Nanobody mutations at the surface of a bS18 alanine acetyltransferase

The target is [ribosomal protein bS18]-alanine N-acetyltransferase from Erysipelotrichaceae.

Target sequence: MIRQMIPADLDRICDLETISFKEAWTRDSFEYELSQNPFSHQIVLEEGGLILGYAIFWIMFEQAQLASIAVDPGYRKLGKGWQLLNQAIETAKAEGCELFTLEVRVGNAPARTMYEQRGFTPIHLSKNYYSDGEDALVMGLGI

Starting nanobody, numbered sequentially along the chain: QVQLVESGGGLVQPGRSLRLSCAASGYLRGYAYLAWYRQAPGKQRELVASIIGYFYINYADSVKGRFTISRDNGKNTVYLQMNSLKPEDTAVYYCNVGVNGYWGQGTQVTVSS

Structure prediction before any mutation:
Amino acid sequence: MIRQMIPADLDRICDLETISFKEAWTRDSFEYELSQNPFSHQIVLEEGGLILGYAIFWIMFEQAQLASIAVDPGYRKLGKGWQLLNQAIETAKAEGCELFTLEVRVGNAPARTMYEQRGFTPIHLSKNYYSDGEDALVMGLGI
Amino acid sequence: QVQLVESGGGLVQPGRSLRLSCAASGYLRGYAYLAWYRQAPGKQRELVASIIGYFYINYADSVKGRFTISRDNGKNTVYLQMNSLKPEDTAVYYCNVGVNGYWGQGTQVTVSS
Repeated sequence: MIRQMIPADLDRICDLETISFKEAWTRDSFEYELSQNPFSHQIVLEEGGLILGYAIFWIMFEQAQLASIAVDPGYRKLGKGWQLLNQAIETAKAEGCELFTLEVRVGNAPARTMYEQRGFTPIHLSKNYYSDGEDALVMGLGI
Repeated sequence: QVQLVESGGGLVQPGRSLRLSCAASGYLRGYAYLAWYRQAPGKQRELVASIIGYFYINYADSVKGRFTISRDNGKNTVYLQMNSLKPEDTAVYYCNVGVNGYWGQGTQVTVSS
């Protein structure tokens, strides 16, 4: 079940963020998204009382952007990332957005495959985007 | 907590250029809104330029065509390129990261003959 993120979720969300990303967002960053960023939407995928994944996306007028998405490593490749992504896209469509964008590490083949299968196409390559020097692929989807 | 430090201000003659930098202690890629504001003596703080998301770049009418905002997420830095400076551009310039987010301490720009 996908539901809105709440402050009580943040311990678990930070754990998922830390195991998922080399450049993990801090708790302060998630707190900012929940209470201070008017563009921000935050969802969790919860099953049996356990949060298995989350997404943060921004709706800014006619455009939306995926800011962060993660699934518990033990539950990957079971369609949970796809569910979170589709919910974010449907929310953006309902709000009147016309374009949904994201950035992904060029070496993240599983994520790129999921985005391509959803219909995202490359827009731009951002050189040395991450602190380790890896490039980011910017992708977009007309909605 | 994101800390922001502006630099690059100074005293310049009209018609010259300055480039302001805003170094962030955190990852800029996590913020949808990046902006430069300015405040002249006795005036309200006003928006100079902003980046919202991937596509929306906005400028105050008074600086359009002369100023350019940009970001370098790899260096966690926001820039303001200011060309063709005028005396009315004299102000303290502030970096802002995130709506309701974080502010720098400001850097003085003075344009005087």

All structures and binding effects described here are computed, and none is measured.

The first candidate carries A32→P in the binder's CDR1 and Y54→F in its CDR2. It scores far below the starting design. Originally, binder A32 rests against target W58 and binder Y54 against target V138, but the mutant cannot be placed reliably on the target. Proline restricts the backbone and removes an amide hydrogen, while phenylalanine lacks tyrosine's hydroxyl. Either could matter, and this candidate alone cannot separate them.

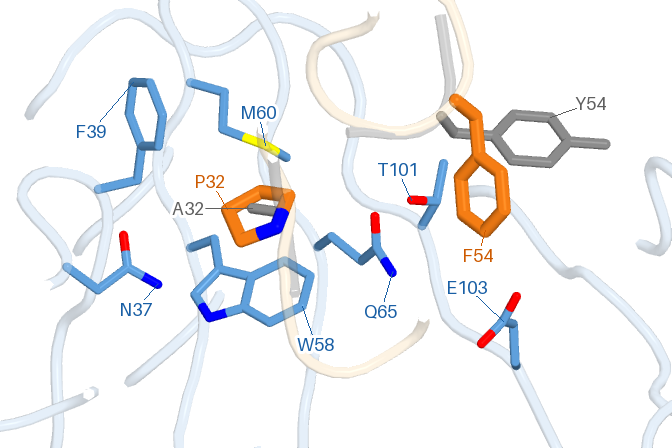
A32→P and Y54→F near target W58, M60, Q65 and T101, with old side chains in gray, new ones in orange and target residues in blue. In every panel, a dashed line is a polar contact in that particular model; the discussion ignores those that don't recur across predictions.

The mutation G98→Q goes into CDR3 of the starting design, and its predicted effect is strongly negative. Binder G98 only grazes target Y32, and with glutamine no dependable binding arrangement emerges. Glycine takes little space and allows unusual backbone angles, so the loop may rely on one of these properties.

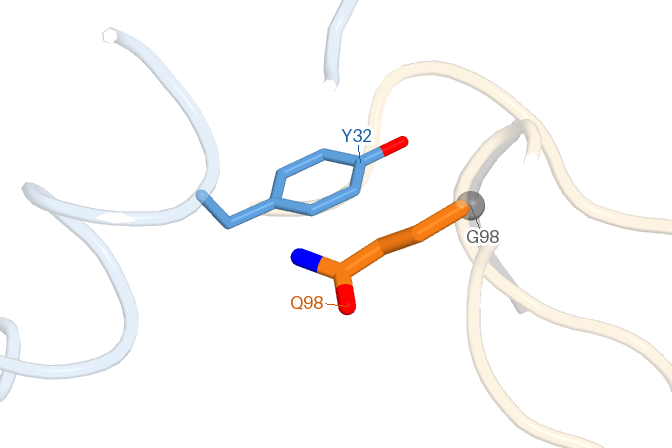
G98→Q in the binder, beside target Y32.

With Y54→L in CDR2, predicted affinity is higher than for the starting design. The tyrosine lies against target V138, whereas leucine meets target Q65 and T101. All three target residues belong to strands, and a smaller, flexible hydrocarbon side chain may fit that surface more easily than a rigid ring. This becomes the best design so far, and L54 is carried forward.

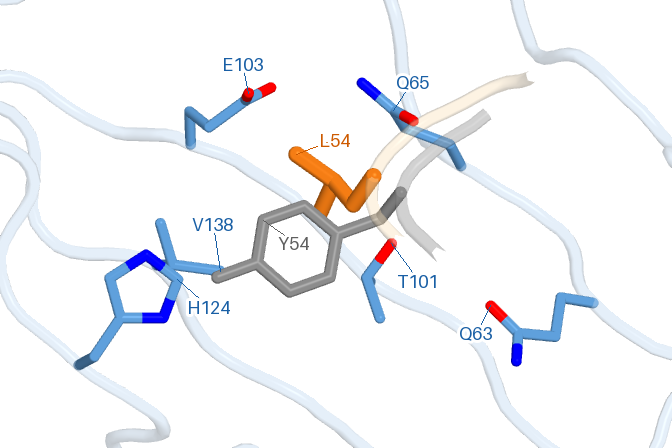
Y54→L among target Q65, T101, E103 and V138.

At the neighboring CDR2 position, F55→M scores about level with the best design so far. Binder F55 touches target Q63, L99 and I123, and methionine retains only Q63. Meanwhile binder L54 gains a backbone hydrogen bond to target Q65 and trades target T101 for E103, and binder I52 loses target F61. The gains and losses may roughly cancel. F55 stays.

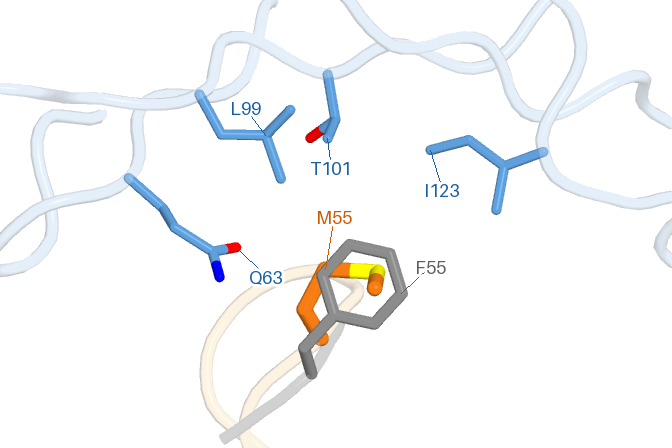
F55→M with target Q63, L99, T101 and I123.

The next candidate combines R29→N and Y31→D in CDR1, which together are expected to hurt greatly. Binder R29 forms a salt bridge with target E23, hydrogen bonds to its backbone, and lies along target Y129 and Y130. Binder Y31 leans on target Y32. The mutant has no trustworthy placement, but removing a positive charge and adding a negative one plausibly suits this acidic region poorly. Neither mutation is kept.

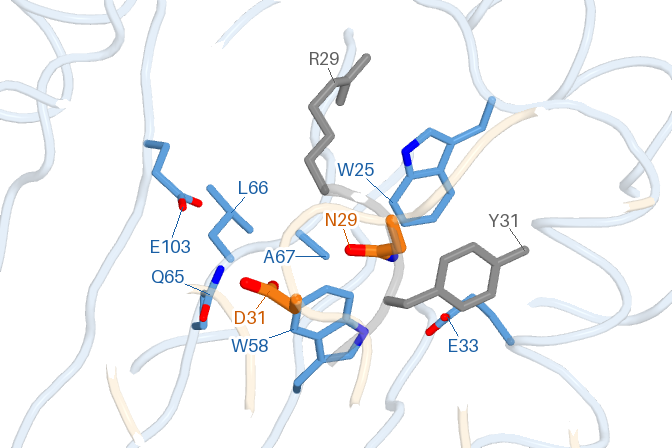
R29→N and Y31→D, laid onto the earlier design's pose, near target W25, E33 and W58.

Enlarging a CDR2 side chain through I52→W gives much lower predicted affinity. Isoleucine sits against a hydrophobic patch formed by target F39, M60 and F61, of which tryptophan reaches only F39. Binder L54 gains a backbone hydrogen bond to target Q65 but loses T101, binder F55 loses target Q63, and binder Y56 loses its hydrogen bond to target E62. The bulky ring probably displaces the loop, and I52 is retained.

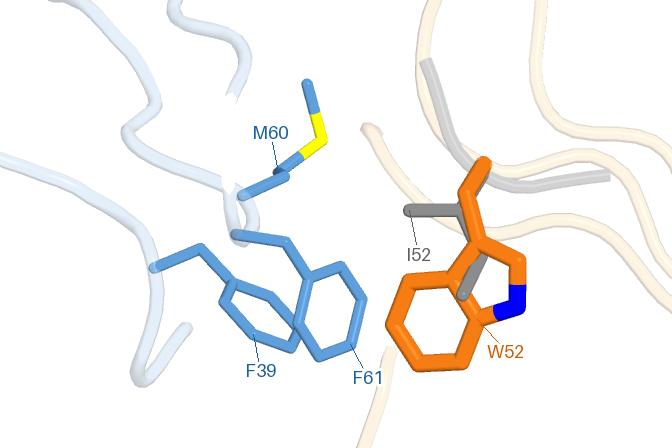
I52→W facing target F39, M60 and F61.

A candidate with Y102→V in CDR3 is inferior by the score and is set aside. Binder Y102 makes only glancing contact with target Y32, and valine has no lasting contact with the target. Binder V99 also loses its contact with target F39. The tyrosine may therefore help hold CDR3 in position, even though it does little at the interface directly.

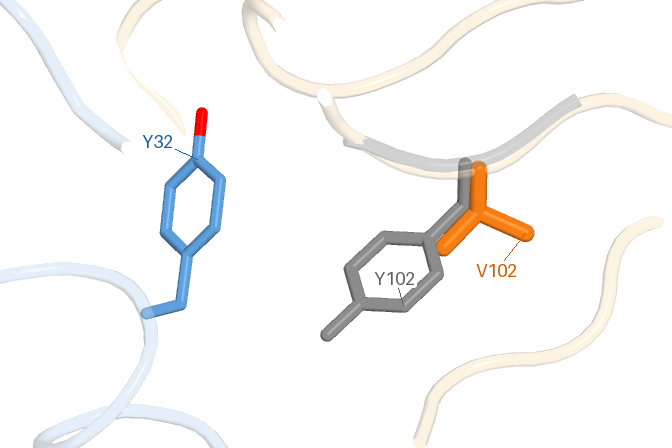
Y102→V in the binder, near target Y32.

Back in CDR2, L54→F scores below the best design so far. Phenylalanine keeps leucine's contacts with target Q65 and T101 and adds target L102, E103 and V138, so the contacts alone do not explain the result. Crowding by the ring is one possibility, and L54 stays. This candidate differs from the first only in having alanine at binder position 32, which points to proline as the reason that earlier complex is so uncertain.

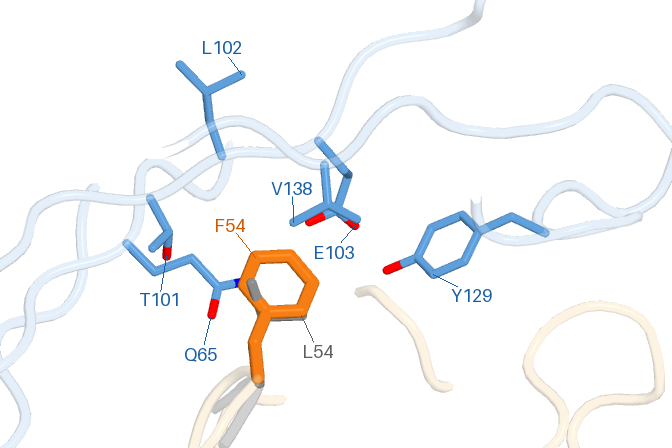
L54→F surrounded by target Q65, T101, L102, E103 and V138.

Two CDR2 mutations, L54→H and Y56→F, come together, and the predicted effect is negative. Histidine touches more of the target than leucine and hydrogen bonds to target Q65, T101 and E103. Binder F56 still lies against target F61, E62 and Q63 but lacks the tyrosine's hydrogen bond to E62, and binder I52 loses target F61. The new bonds may not repay the cost of taking polar groups out of water, or the missing hydroxyl may matter more. The pair is dropped.

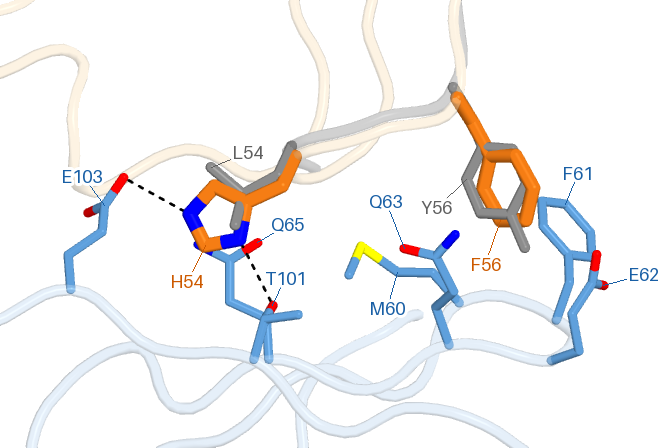
L54→H and Y56→F alongside target F61, E62, Q65, T101 and E103.

In CDR3, G101→Y is expected to hurt. Glycine just brushes target Y32, while tyrosine settles against both Y32 and Q36 of the target. However, binder N100 loses its packing and hydrogen bond with target Q36, and binder V99 loses target F39. The ring appears to gain its contacts at its neighbors' expense, and added packing in CDR2 does not compensate. G101 remains.

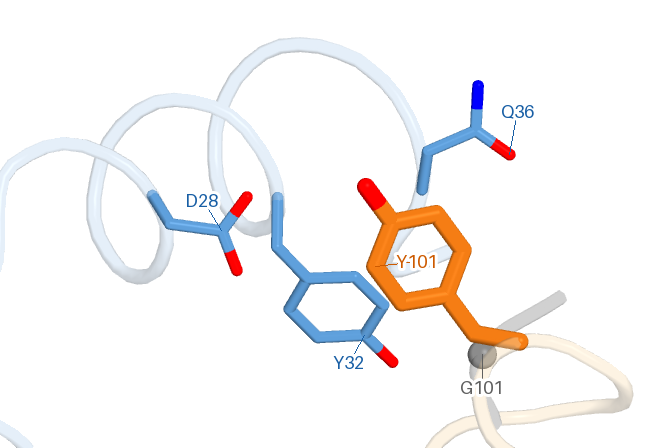
G101→Y near target D28, Y32 and Q36.

The CDR2 mutation F55→N scores far below the best design so far. Phenylalanine's contacts with target Q63, L99 and I123 shrink to a faint touch on Q63. Binder I52 also loses target F61, although binder L54 picks up contacts. Since methionine is tolerated at position 55, the likely requirement is a sizable nonpolar side chain, which short, polar asparagine cannot supply.

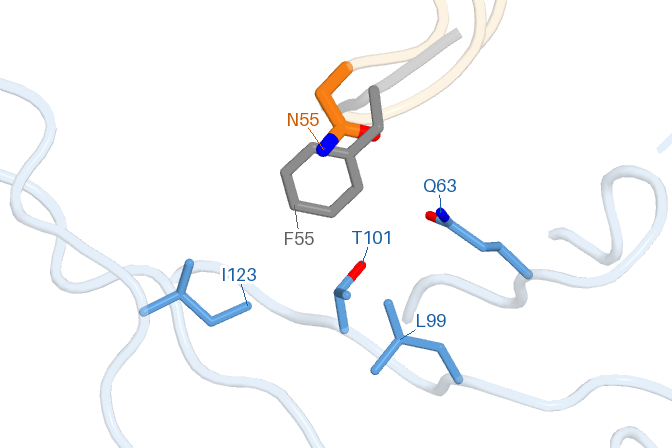
F55→N opposite target Q63, L99 and I123.

Shortening a CDR1 side chain with R29→A makes predicted affinity much lower. Alanine loses the salt bridge and hydrogen bond to target E23 and the packing against target Y129 and Y130, leaving marginal contact with target W58 and Y129. Contacts shift elsewhere too, including a new one between binder Y27 and target W25. This single mutation suggests that arginine's charge and reach are important, and R29 stays.

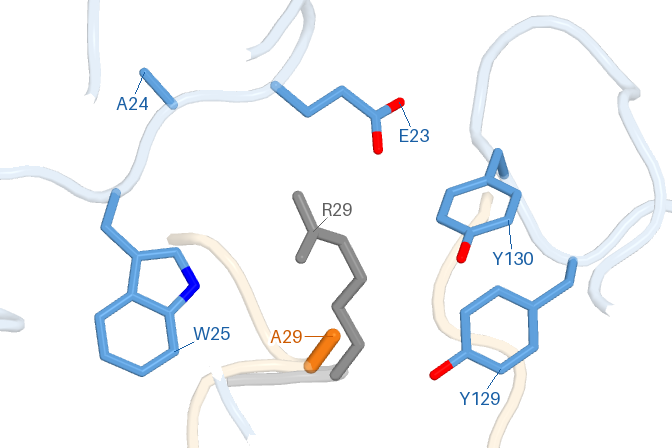
R29→A with target E23, W25, Y129 and Y130.

Another candidate pairs G30→N in CDR1 with G53→T in CDR2. By the score it is inferior. Both glycines make little contact, whereas binder N30 touches and hydrogen bonds to target W25, and binder T53 meets target W58, M60 and Q65. In exchange, binder I52 loses target F61, and binder L54 moves from target Q65 and T101 to V138. Threonine may push its neighbors aside, but the two effects are not separated, and neither mutation is kept.

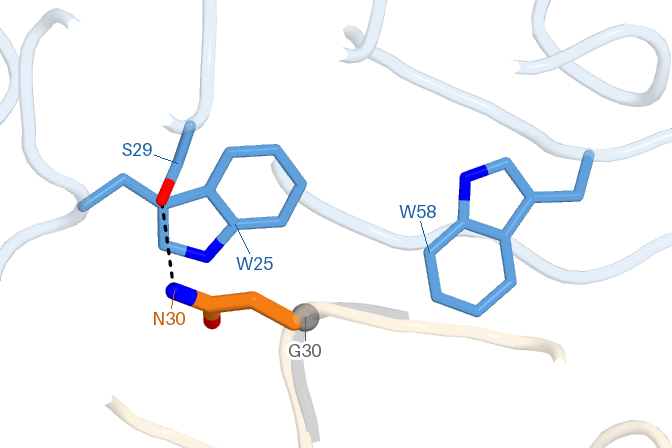
G30→N beside target W25, S29 and W58.

For L54→T in CDR2, the predicted effect is strongly negative. Leucine's packing against target Q65 and T101 gives way to hydrogen bonds with target Q65 and E103, and binder F55 loses target Q63. Alongside the results for tyrosine, phenylalanine and histidine, this suggests that position 54 favors a medium-sized aliphatic side chain, even with polar partners within reach.

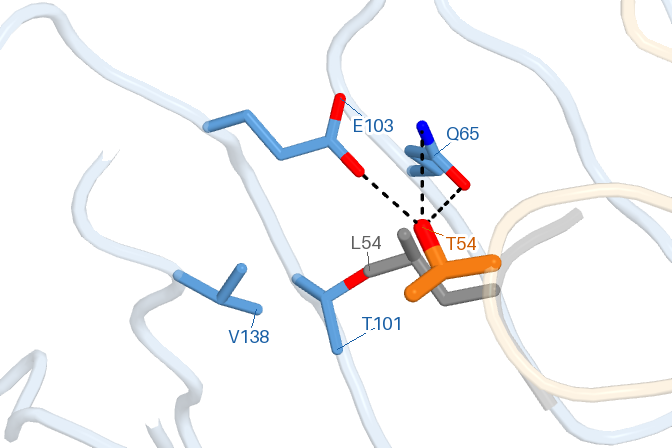
L54→T among target Q65, T101, E103 and V138.

The CDR1 pair G30→H and L34→V scores above the best design so far. Where glycine only skims target W25, E33 and W58, histidine rests on W25 and hydrogen bonds to it. Binder position 34 has no persistent target contact with either side chain, so any effect there is probably indirect. Binder Y56 gains target M60, while binder L54 loses target Q65. Histidine is a tempting explanation, but it is not tested alone, and asparagine makes similar contacts in a candidate that scores lower. Both mutations are carried forward.

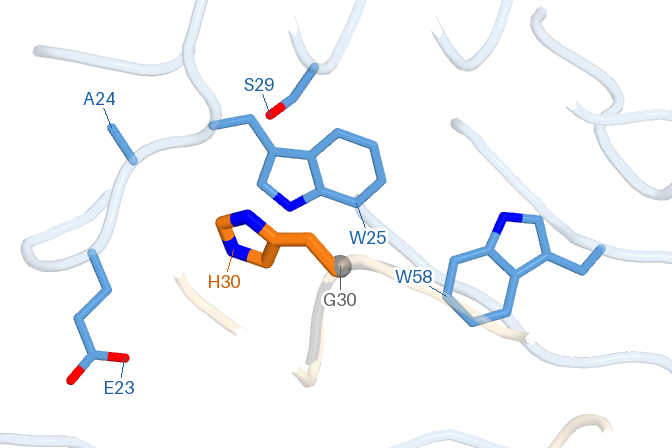
G30→H near target E23, W25, S29 and W58.

On that background, A32→N in CDR1 is expected to help. Alanine contacts only target W58. Asparagine keeps that contact, reaches target F39 and M60, and hydrogen bonds to target N37. Further hydrogen bonds appear from binder H30 to the backbone of target E23 and from binder Y31 to target S29. A compact amide seems to fill space beside the hydrophobic patch while finding a polar partner at its edge. N32 joins the best design so far.

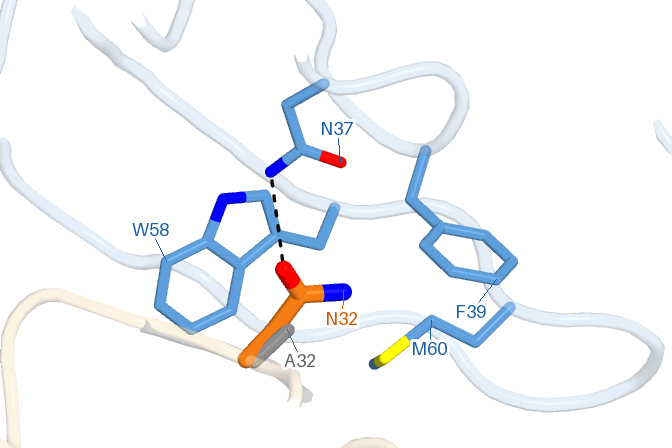
A32→N facing target N37, F39, W58 and M60.

With G98→L in CDR3, predicted affinity is far lower. Leucine presses against target Y32, which glycine hardly reaches. However, binder Y31 loses both its contact with that tyrosine and its hydrogen bond to target S29, and binder N32 loses target F39. A contact gained between binder F55 and target I123 does not offset this. Because polar glutamine and nonpolar leucine both do badly, position 98 probably has little room for a side chain.

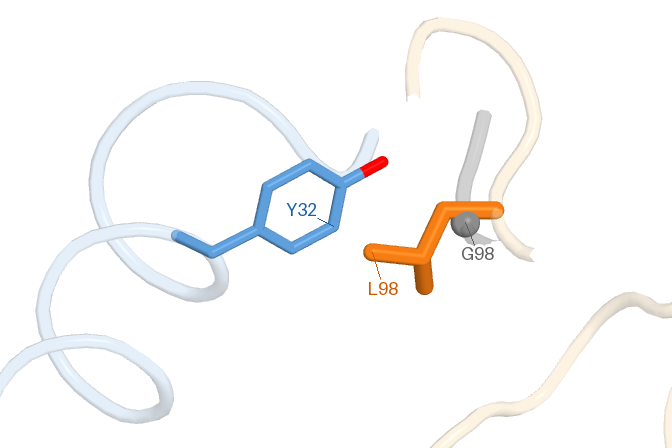
G98→L in the binder, next to target Y32.

The best design overall carries G30→H, A32→N, L34→V and Y54→L. It scores far above the starting design, and its interface is predicted with confidence.

Final sequence: QVQLVESGGGLVQPGRSLRLSCAASGYLRHYNYVAWYRQAPGKQRELVASIIGLFYINYADSVKGRFTISRDNGKNTVYLQMNSLKPEDTAVYYCNVGVNGYWGQGTQVTVSS

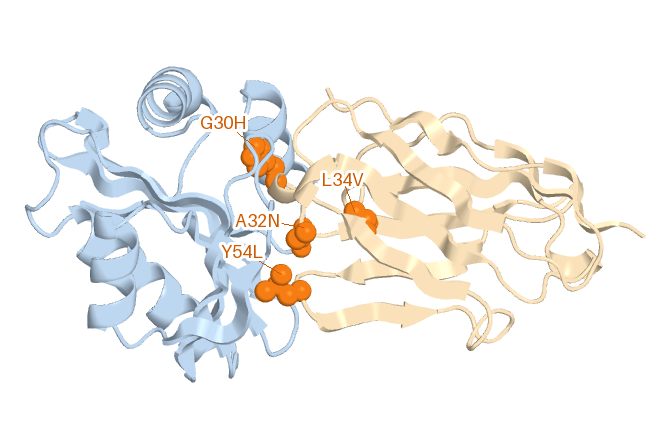
The whole final complex, with the target in pale blue, the binder in pale orange and side chains that differ from the start as orange spheres.

In CDR1, the predictions favor a long, positive R29 for target E23, Y129 and Y130, and a compact, polar N32 that bonds to target N37 beside F39, W58 and M60. Binder H30, favored together with V34, engages target W25, while binder Y31 meets target S29 and Y32.

In CDR2, they favor nonpolar side chains of fitting size: I52 on target F39, M60 and F61, L54 on target T101, and phenylalanine or methionine at position 55 by target Q63. Binder Y56 adds a hydrogen bond to target E62. The modelled interface also joins binder V99 and N100 to target Y32, Q36 and P38, and framework Q1 and N73 to target D28 and Y129, although no mutation tests these positions.

The predictions argue against shortening binder R29 or Y102, replacing G98 or G101, and placing proline at 32, tryptophan at 52, a ring at 54 or a small polar side chain at 54 or 55. Added contacts tend to be favored when the neighboring interactions largely survive.